Reviewing a nanobody against the protein component of ribonuclease P

The target is the ribonuclease P protein component from a member of the Patescibacteria group, a protein that in bacteria assists the catalytic RNA in maturing transfer RNA. The sequence used here may be one domain of it.

Target sequence: MLPRLYRLKKKSDFNRLLKNGINSRYFNESLSIKFIGRIESQENSRFGFLVAKKYFKKATLRNKIRRKLRELIGQKLSLIKPGNDIVLIAKPGIENKKSIEIDKSLKIILEQAMLFKTQTK

The binder is a nanobody of 119 residues, numbered sequentially along the chain shown rather than by an antibody scheme.

Starting binder sequence: QVQLVESGGGLVQAGGSLRLSCAASGIVSSIDIMGWYRQAPGKERELVAGIDTGNGSTYYADSVKGRFTISRDNAKNTVYLQMNSLKPEDTAVYYCAAENLSEDYEEYWGQGTQVTVSS

The starting design sits across the target's strand residues Arg25, Tyr26 and Phe27, and reaches over to Ile89 and the loops around Tyr55 and Pro92. From the first two binding loops, binder Asp32 and Asp52 both form salt bridges with target Arg25, while binder Ile33 and Tyr59 pack on target Phe27 and Ser57 packs on target Tyr26. In the third loop, binder Leu101 lies against target Arg25, Ser32, Lys34 and Ile89, and Tyr105 against target Tyr55 and Ile89. Binder Glu99 and Glu106 pair with target Lys91 and Lys54, and the backbone of binder Glu107 hydrogen-bonds to target Tyr55. All structures and binding effects described here are computed estimates, and only experiments could confirm them.

The first variant combines Asp52Asn in the second loop with Leu101Phe in the third. Together they are predicted to destabilize the complex, so the starting design remains the parent sequence. In the parent, binder Asp52 pairs with target Arg25 and Leu101 fills a largely nonpolar spot near target Ile89. The variant has no reliable modelled placement, so its contacts cannot be compared. Losing a negative charge opposite Arg25 may contribute, but the two edits are not separated here.

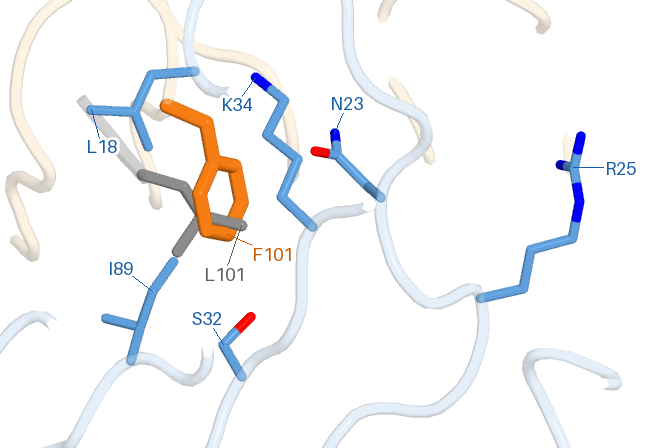
Close-up of Leu101Phe near target Leu18, Asn23, Arg25, Ser32, Lys34 and Ile89, with the old side chain in gray, the new one in orange and the target's residues in blue. Dashes in these pictures mark polar contacts in a single prediction; the description keeps to bonds found in a majority of the models.

Leu101Tyr, made alone, is also predicted to destabilize the complex, and the parent sequence is kept. Binder Leu101 packs on target Arg25, Ser32, Lys34 and Ile89; with Tyr in its place the model does not settle on a dependable arrangement. A plausible reading is that the larger, more polar ring suits this spot less well than a compact aliphatic side chain.

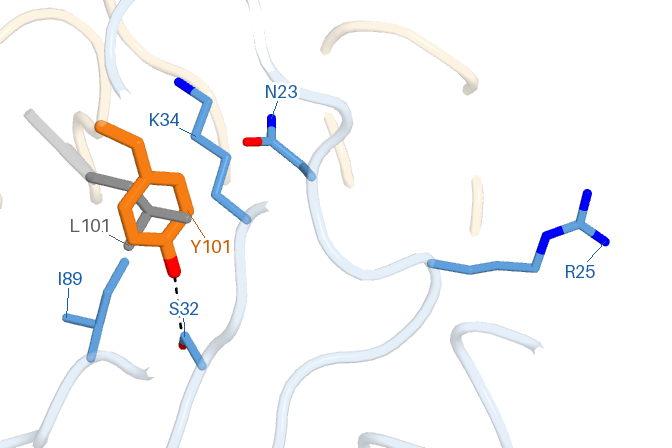
Close-up of Leu101Tyr near target Asn23, Arg25, Ser32, Lys34 and Ile89.

The next variant pairs Ile51Lys with Ser57Asn, both in the second loop. It is predicted to stabilize the complex by a large margin and becomes the parent sequence. Position 51 only grazes target Phe27 before and after. At position 57, Ser packs on target Tyr26; Asn keeps that packing and adds a side-chain hydrogen bond to the backbone of target Arg25, as does neighboring binder Asn55. Elsewhere, Glu99 loses its hydrogen bond to target Ser32 and Glu106 its packing on target Lys54. The new polar contacts probably help, though the pair was not tested apart.

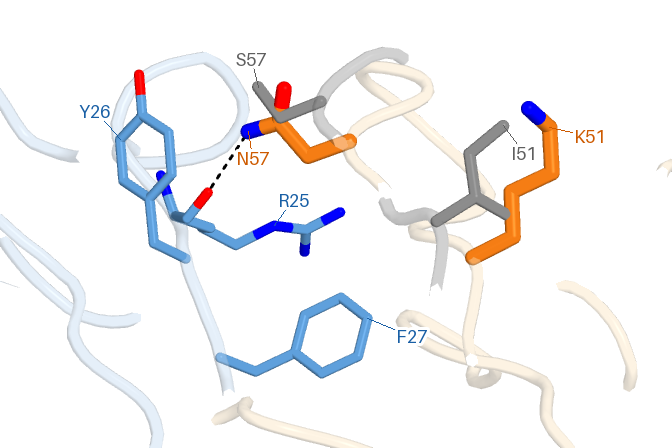
Close-up of Ser57Asn and Ile51Lys near target Arg25, Tyr26 and Phe27.

Asn57Gln lengthens that same side chain by one carbon. It is predicted to destabilize the complex strongly, and the parent sequence stands. Binder Asn57 bonds to the backbone of target Arg25 and packs on Tyr26, whereas the Gln variant yields no trustworthy placement. Since the amide group is unchanged, the extra length is the likely problem.

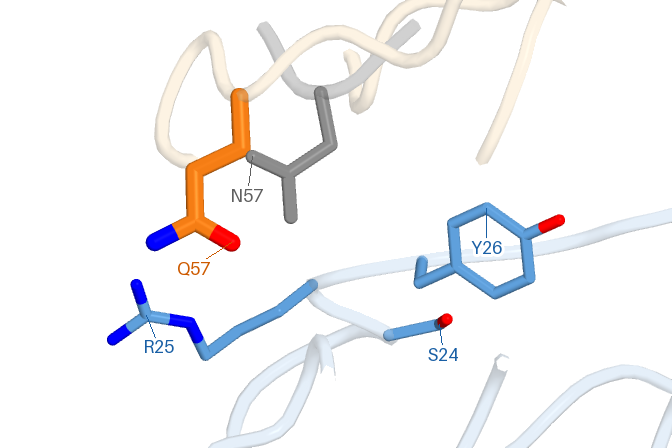
Close-up of Asn57Gln near target Ser24, Arg25 and Tyr26.

In the first loop, Asp32Gly is predicted to destabilize the complex greatly, leaving the parent sequence in place. Binder Asp32 both packs on target Arg25 and forms a salt bridge with it. Gly has no side chain to do either, and the variant's modelled position is unreliable. The lost charge pairing is a reasonable explanation.

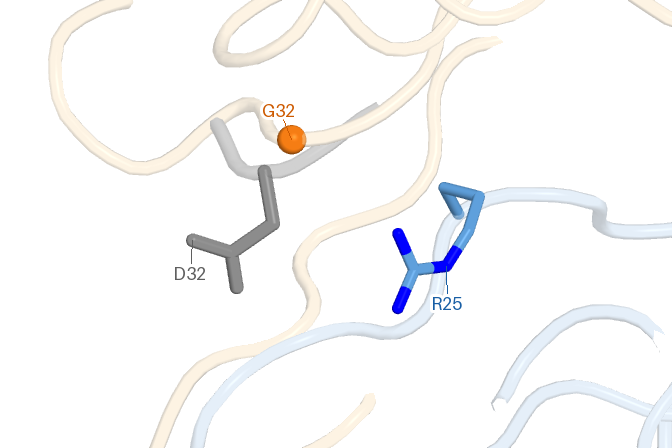
Close-up of Asp32Gly near target Arg25.

Gly54Ile in the second loop and Tyr105Arg in the third come together in the next variant, which is predicted to destabilize the complex severely; the parent sequence is unchanged. Binder Gly54 only skims target Arg25, but Tyr105 packs on target Tyr55, Ile89 and Pro92. No reliable placement emerges with the edits. Arg lacks the aromatic ring that fits this mostly nonpolar patch, which may matter, although Gly54Ile could share the blame.

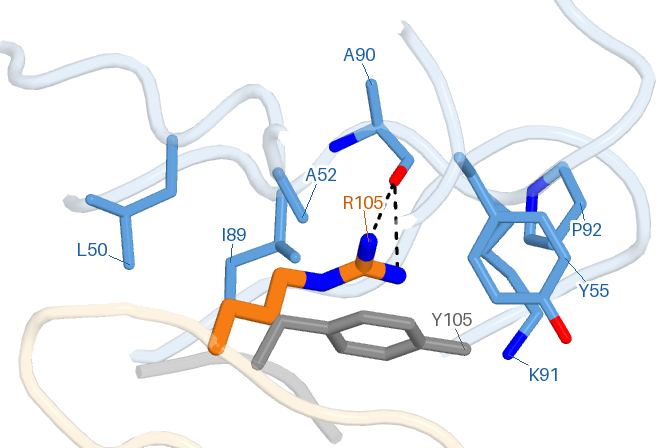
Close-up of Tyr105Arg near target Leu50, Ala52, Tyr55, Ile89, Ala90, Lys91 and Pro92.

Leu101Lys and Glu107Met, both in the third loop, are together predicted to destabilize the complex by a wide margin, and the parent sequence carries on. Here the variant does have a usable pose, but it is shifted. Binder Lys101 gains hydrogen bonds to target Asn23, Ser32 and the backbone of Ile33, while Met107 keeps its backbone bond to target Tyr55 but loses its packing on Tyr55 and Pro92. Binder Asp32 and Asp52 both lose their salt bridges with target Arg25. The new polar contacts apparently do not repay those losses.

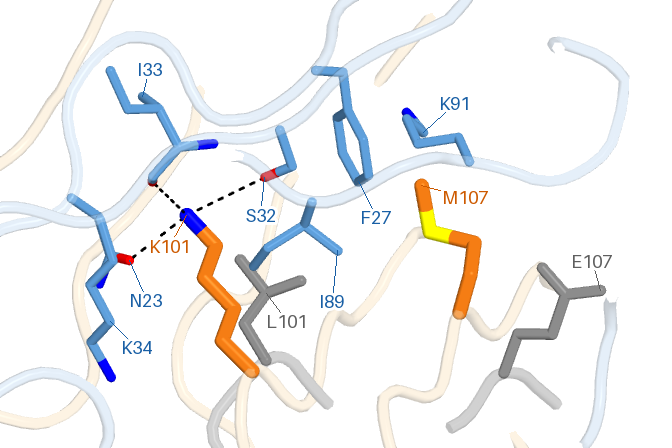
Close-up of Leu101Lys and Glu107Met near target Asn23, Phe27, Ser32, Ile33, Lys34, Ile89 and Lys91.

Tyr105Gly tests position 105 by itself. It is predicted to destabilize the complex heavily, so the parent sequence holds. The parent's Tyr105 covers target Tyr55, Ile89 and Pro92; Gly leaves that surface without a side chain, and the modelled placement is no longer dependable. Loss of the aromatic packing is the simplest inference.

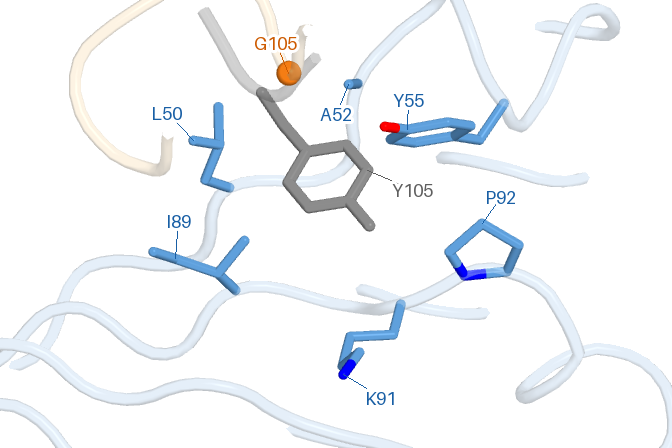
Close-up of Tyr105Gly near target Leu50, Ala52, Tyr55, Ile89, Lys91 and Pro92.

Glu107Gln swaps an acid for its neutral counterpart of similar size. It is predicted to stabilize the complex, and it is carried forward as the new parent sequence. Residue 107 behaves the same before and after: a backbone hydrogen bond to target Tyr55, with packing on Tyr55 and Pro92. Nearby, binder Glu106 regains packing on target Lys54. With no charged partner for Glu107 in the model, removing its charge may ease its fit beside these residues.

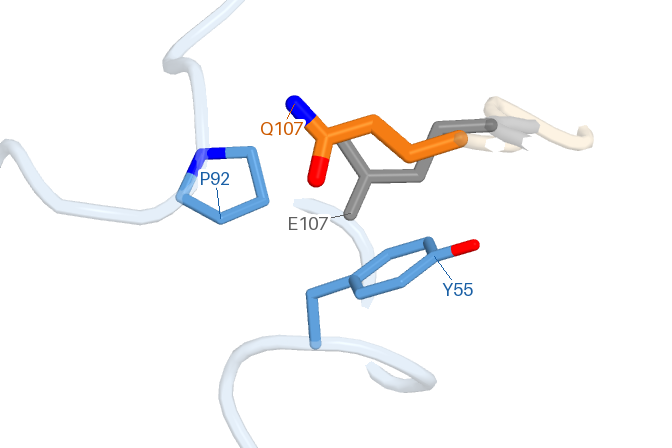
Close-up of Glu107Gln near target Tyr55 and Pro92.

Tyr59Phe, in the second loop, is combined with Ser102Leu in the third. The pair is predicted to destabilize the complex, and the parent sequence is retained. Binder residue 59 packs on target Phe27 and Asn28 either way. Residue 102 stays at the margin, near target Leu18 and Leu50 before and near Leu18 and Lys19 after. These contacts do not explain the decline, nor do they show which edit causes it.

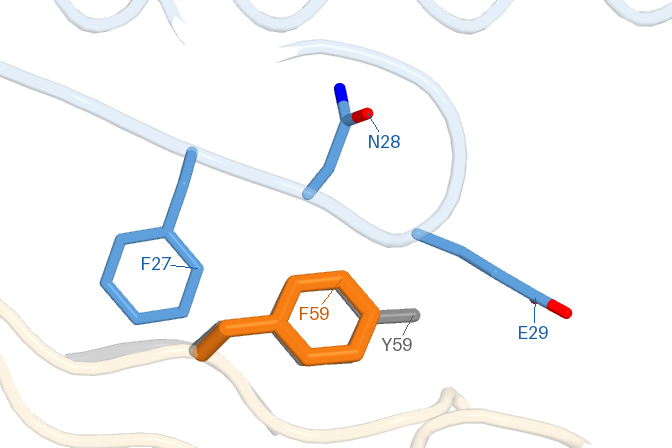
Close-up of Tyr59Phe near target Phe27, Asn28 and Glu29.

Ile33Trp and Thr58Lys together are predicted to destabilize the complex strongly, and the parent sequence remains. Binder Ile33 packs on target Phe27, while Thr58 is only at its edge. The variant has no reliable placement. Trp is much bulkier than Ile and may not fit against Phe27, but the effect of Lys58 cannot be excluded.

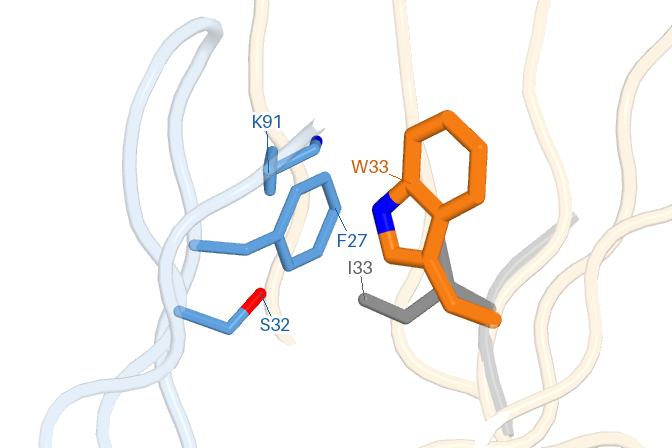
Close-up of Ile33Trp, with the variant laid onto the earlier design's pose, near target Phe27, Ser32 and Lys91.

Asp52Asn returns, this time alone. It is predicted to destabilize the complex markedly, and the parent sequence is kept. Binder Asp52 has a salt bridge with target Arg25; Asn52 instead hydrogen-bonds to the backbone of that residue. Binder Asn57 loses its own bond to the Arg25 backbone, while Leu101 gains a backbone bond to target Lys34. Giving up the charge pairing likely costs more than the new hydrogen bonds return.

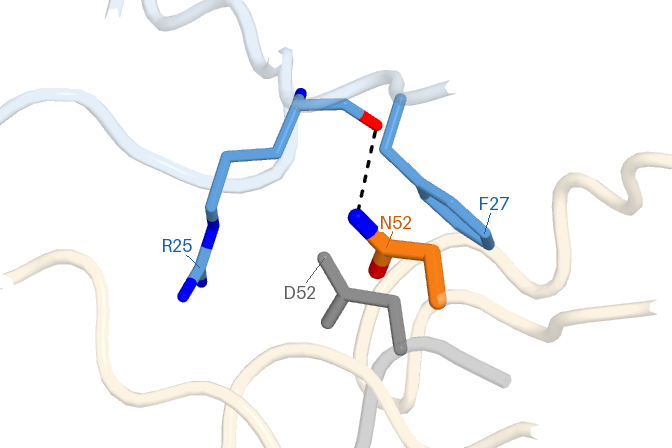
Close-up of Asp52Asn near target Arg25 and Phe27.

Glu106Tyr, in the third loop, is predicted to leave the stability of the complex about the same, and the parent sequence is not replaced. Binder Glu106 packs on target Lys54, forms a salt bridge with it and hydrogen-bonds to target Tyr55. Tyr106 keeps only the packing on Lys54, and neighboring Gln107 loses its packing on Tyr55. The listed contacts alone would suggest a loss, so they do not account for the near-even result.

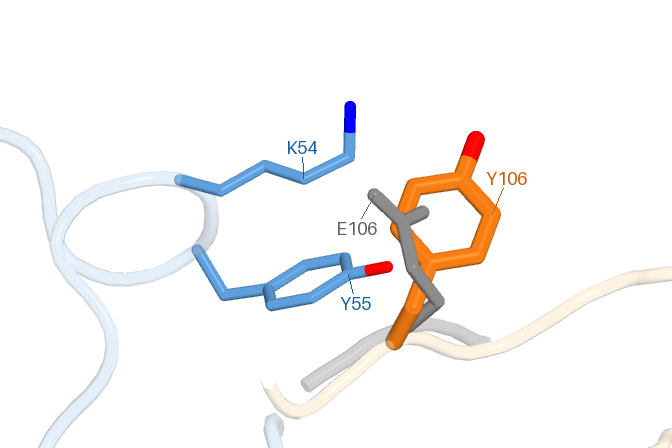
Close-up of Glu106Tyr near target Lys54 and Tyr55.

Asn57Phe and Tyr105Asp join the second and third loops in one variant. It is predicted to destabilize the complex profoundly, and the parent sequence stays. Binder Asn57 bonds to the backbone of target Arg25, and Tyr105 packs on target Tyr55, Ile89 and Pro92. The model finds no dependable placement for the variant. Phe cannot make the amide's hydrogen bond and Asp cannot supply an aromatic surface, so either change could contribute.

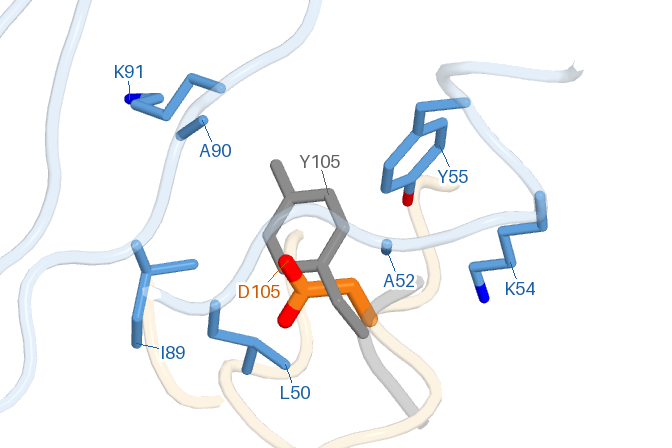
Close-up of Tyr105Asp near target Leu50, Ala52, Lys54, Tyr55, Ile89, Ala90 and Lys91.

Three edits arrive together next: Ile33Leu in the first loop, with Glu103Gly and Gln107Leu in the third. The variant is predicted to stabilize the complex and becomes the parent sequence. Binder Leu33 still packs on target Phe27, and Leu107 keeps both the backbone bond to target Tyr55 and the packing on Tyr55 and Pro92. Residue 103 remains peripheral. Framework Leu47 gains a backbone bond to target Glu29, while Glu106 loses packing on target Lys54. Nonpolar Leu107 plausibly suits its surroundings, but the gain cannot be assigned to any one edit.

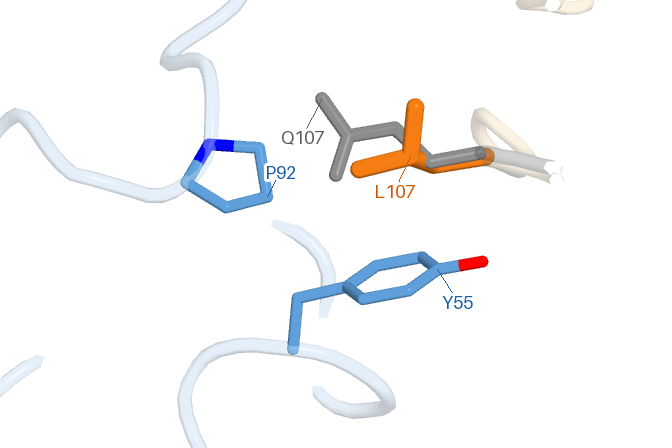
Close-up of Gln107Leu near target Tyr55 and Pro92.

Asp32Gln, Gly50His and Leu107Val form another triple variant, predicted to destabilize the complex severely; the parent sequence is not changed. Binder Asp32 holds target Arg25 by packing and a salt bridge, Gly50 barely meets target Phe27, and Leu107 packs on target Tyr55 and Pro92. No reliable placement is available for comparison. Loss of the charge at position 32 is a likely factor, but the other two edits cannot be cleared.

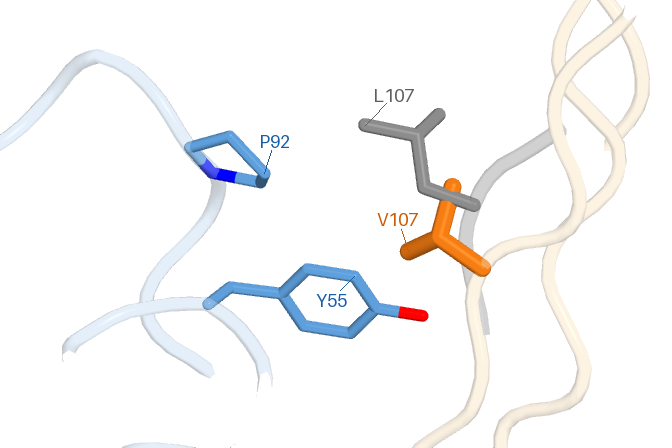
Close-up of Leu107Val near target Tyr55 and Pro92.

The best design overall is therefore the variant that brought in Ile33Leu, Glu103Gly and Gln107Leu. It also carries Ile51Lys and Ser57Asn, and is predicted to form a far more stable complex than the starting design.

Final binder sequence: QVQLVESGGGLVQAGGSLRLSCAASGIVSSIDLMGWYRQAPGKERELVAGKDTGNGNTYYADSVKGRFTISRDNAKNTVYLQMNSLKPEDTAVYYCAAENLSGDYELYWGQGTQVTVSS

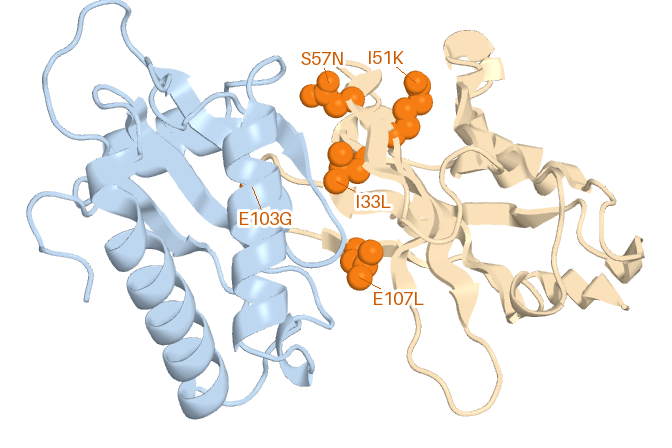
The whole final complex, with the target in pale blue, the binder in pale orange and the side chains that differ from the start as orange spheres.

Overall, the predictions favor a binder that meets target Arg25 with negative charge and covers the nonpolar patch around Tyr55, Ile89 and Pro92. Keep Asp at binder positions 32 and 52: Gly at 32 and Asn at 52 each fare much worse alone. Asn at 57 is favored for its reach to the Arg25 backbone; Gln is strongly disfavored, and Phe appears only in a failing pair. Position 105 calls for an aromatic side chain. Tyr is the only one tried there, Gly alone is far worse, and Arg and Asp do badly in combinations.

At position 101, compact, nonpolar Leu is preferred over Tyr, with Phe and Lys disfavored only alongside other edits. Position 33 accepts Ile or Leu against target Phe27, while Trp is doubtful. At 107, neutral Gln improves on Glu, and Leu is part of the best design; Met and Val sit in losing combinations, so their own effects are unknown. Position 106 looks more forgiving, since Glu and Tyr come out about even. Tyr59 and Glu99 keep contacts with target Phe27 and Lys91 in the final model and are sensible to retain, though neither has been tested conclusively. Above all, the predictions advise against trading the Arg25 salt bridges for extra hydrogen bonds elsewhere.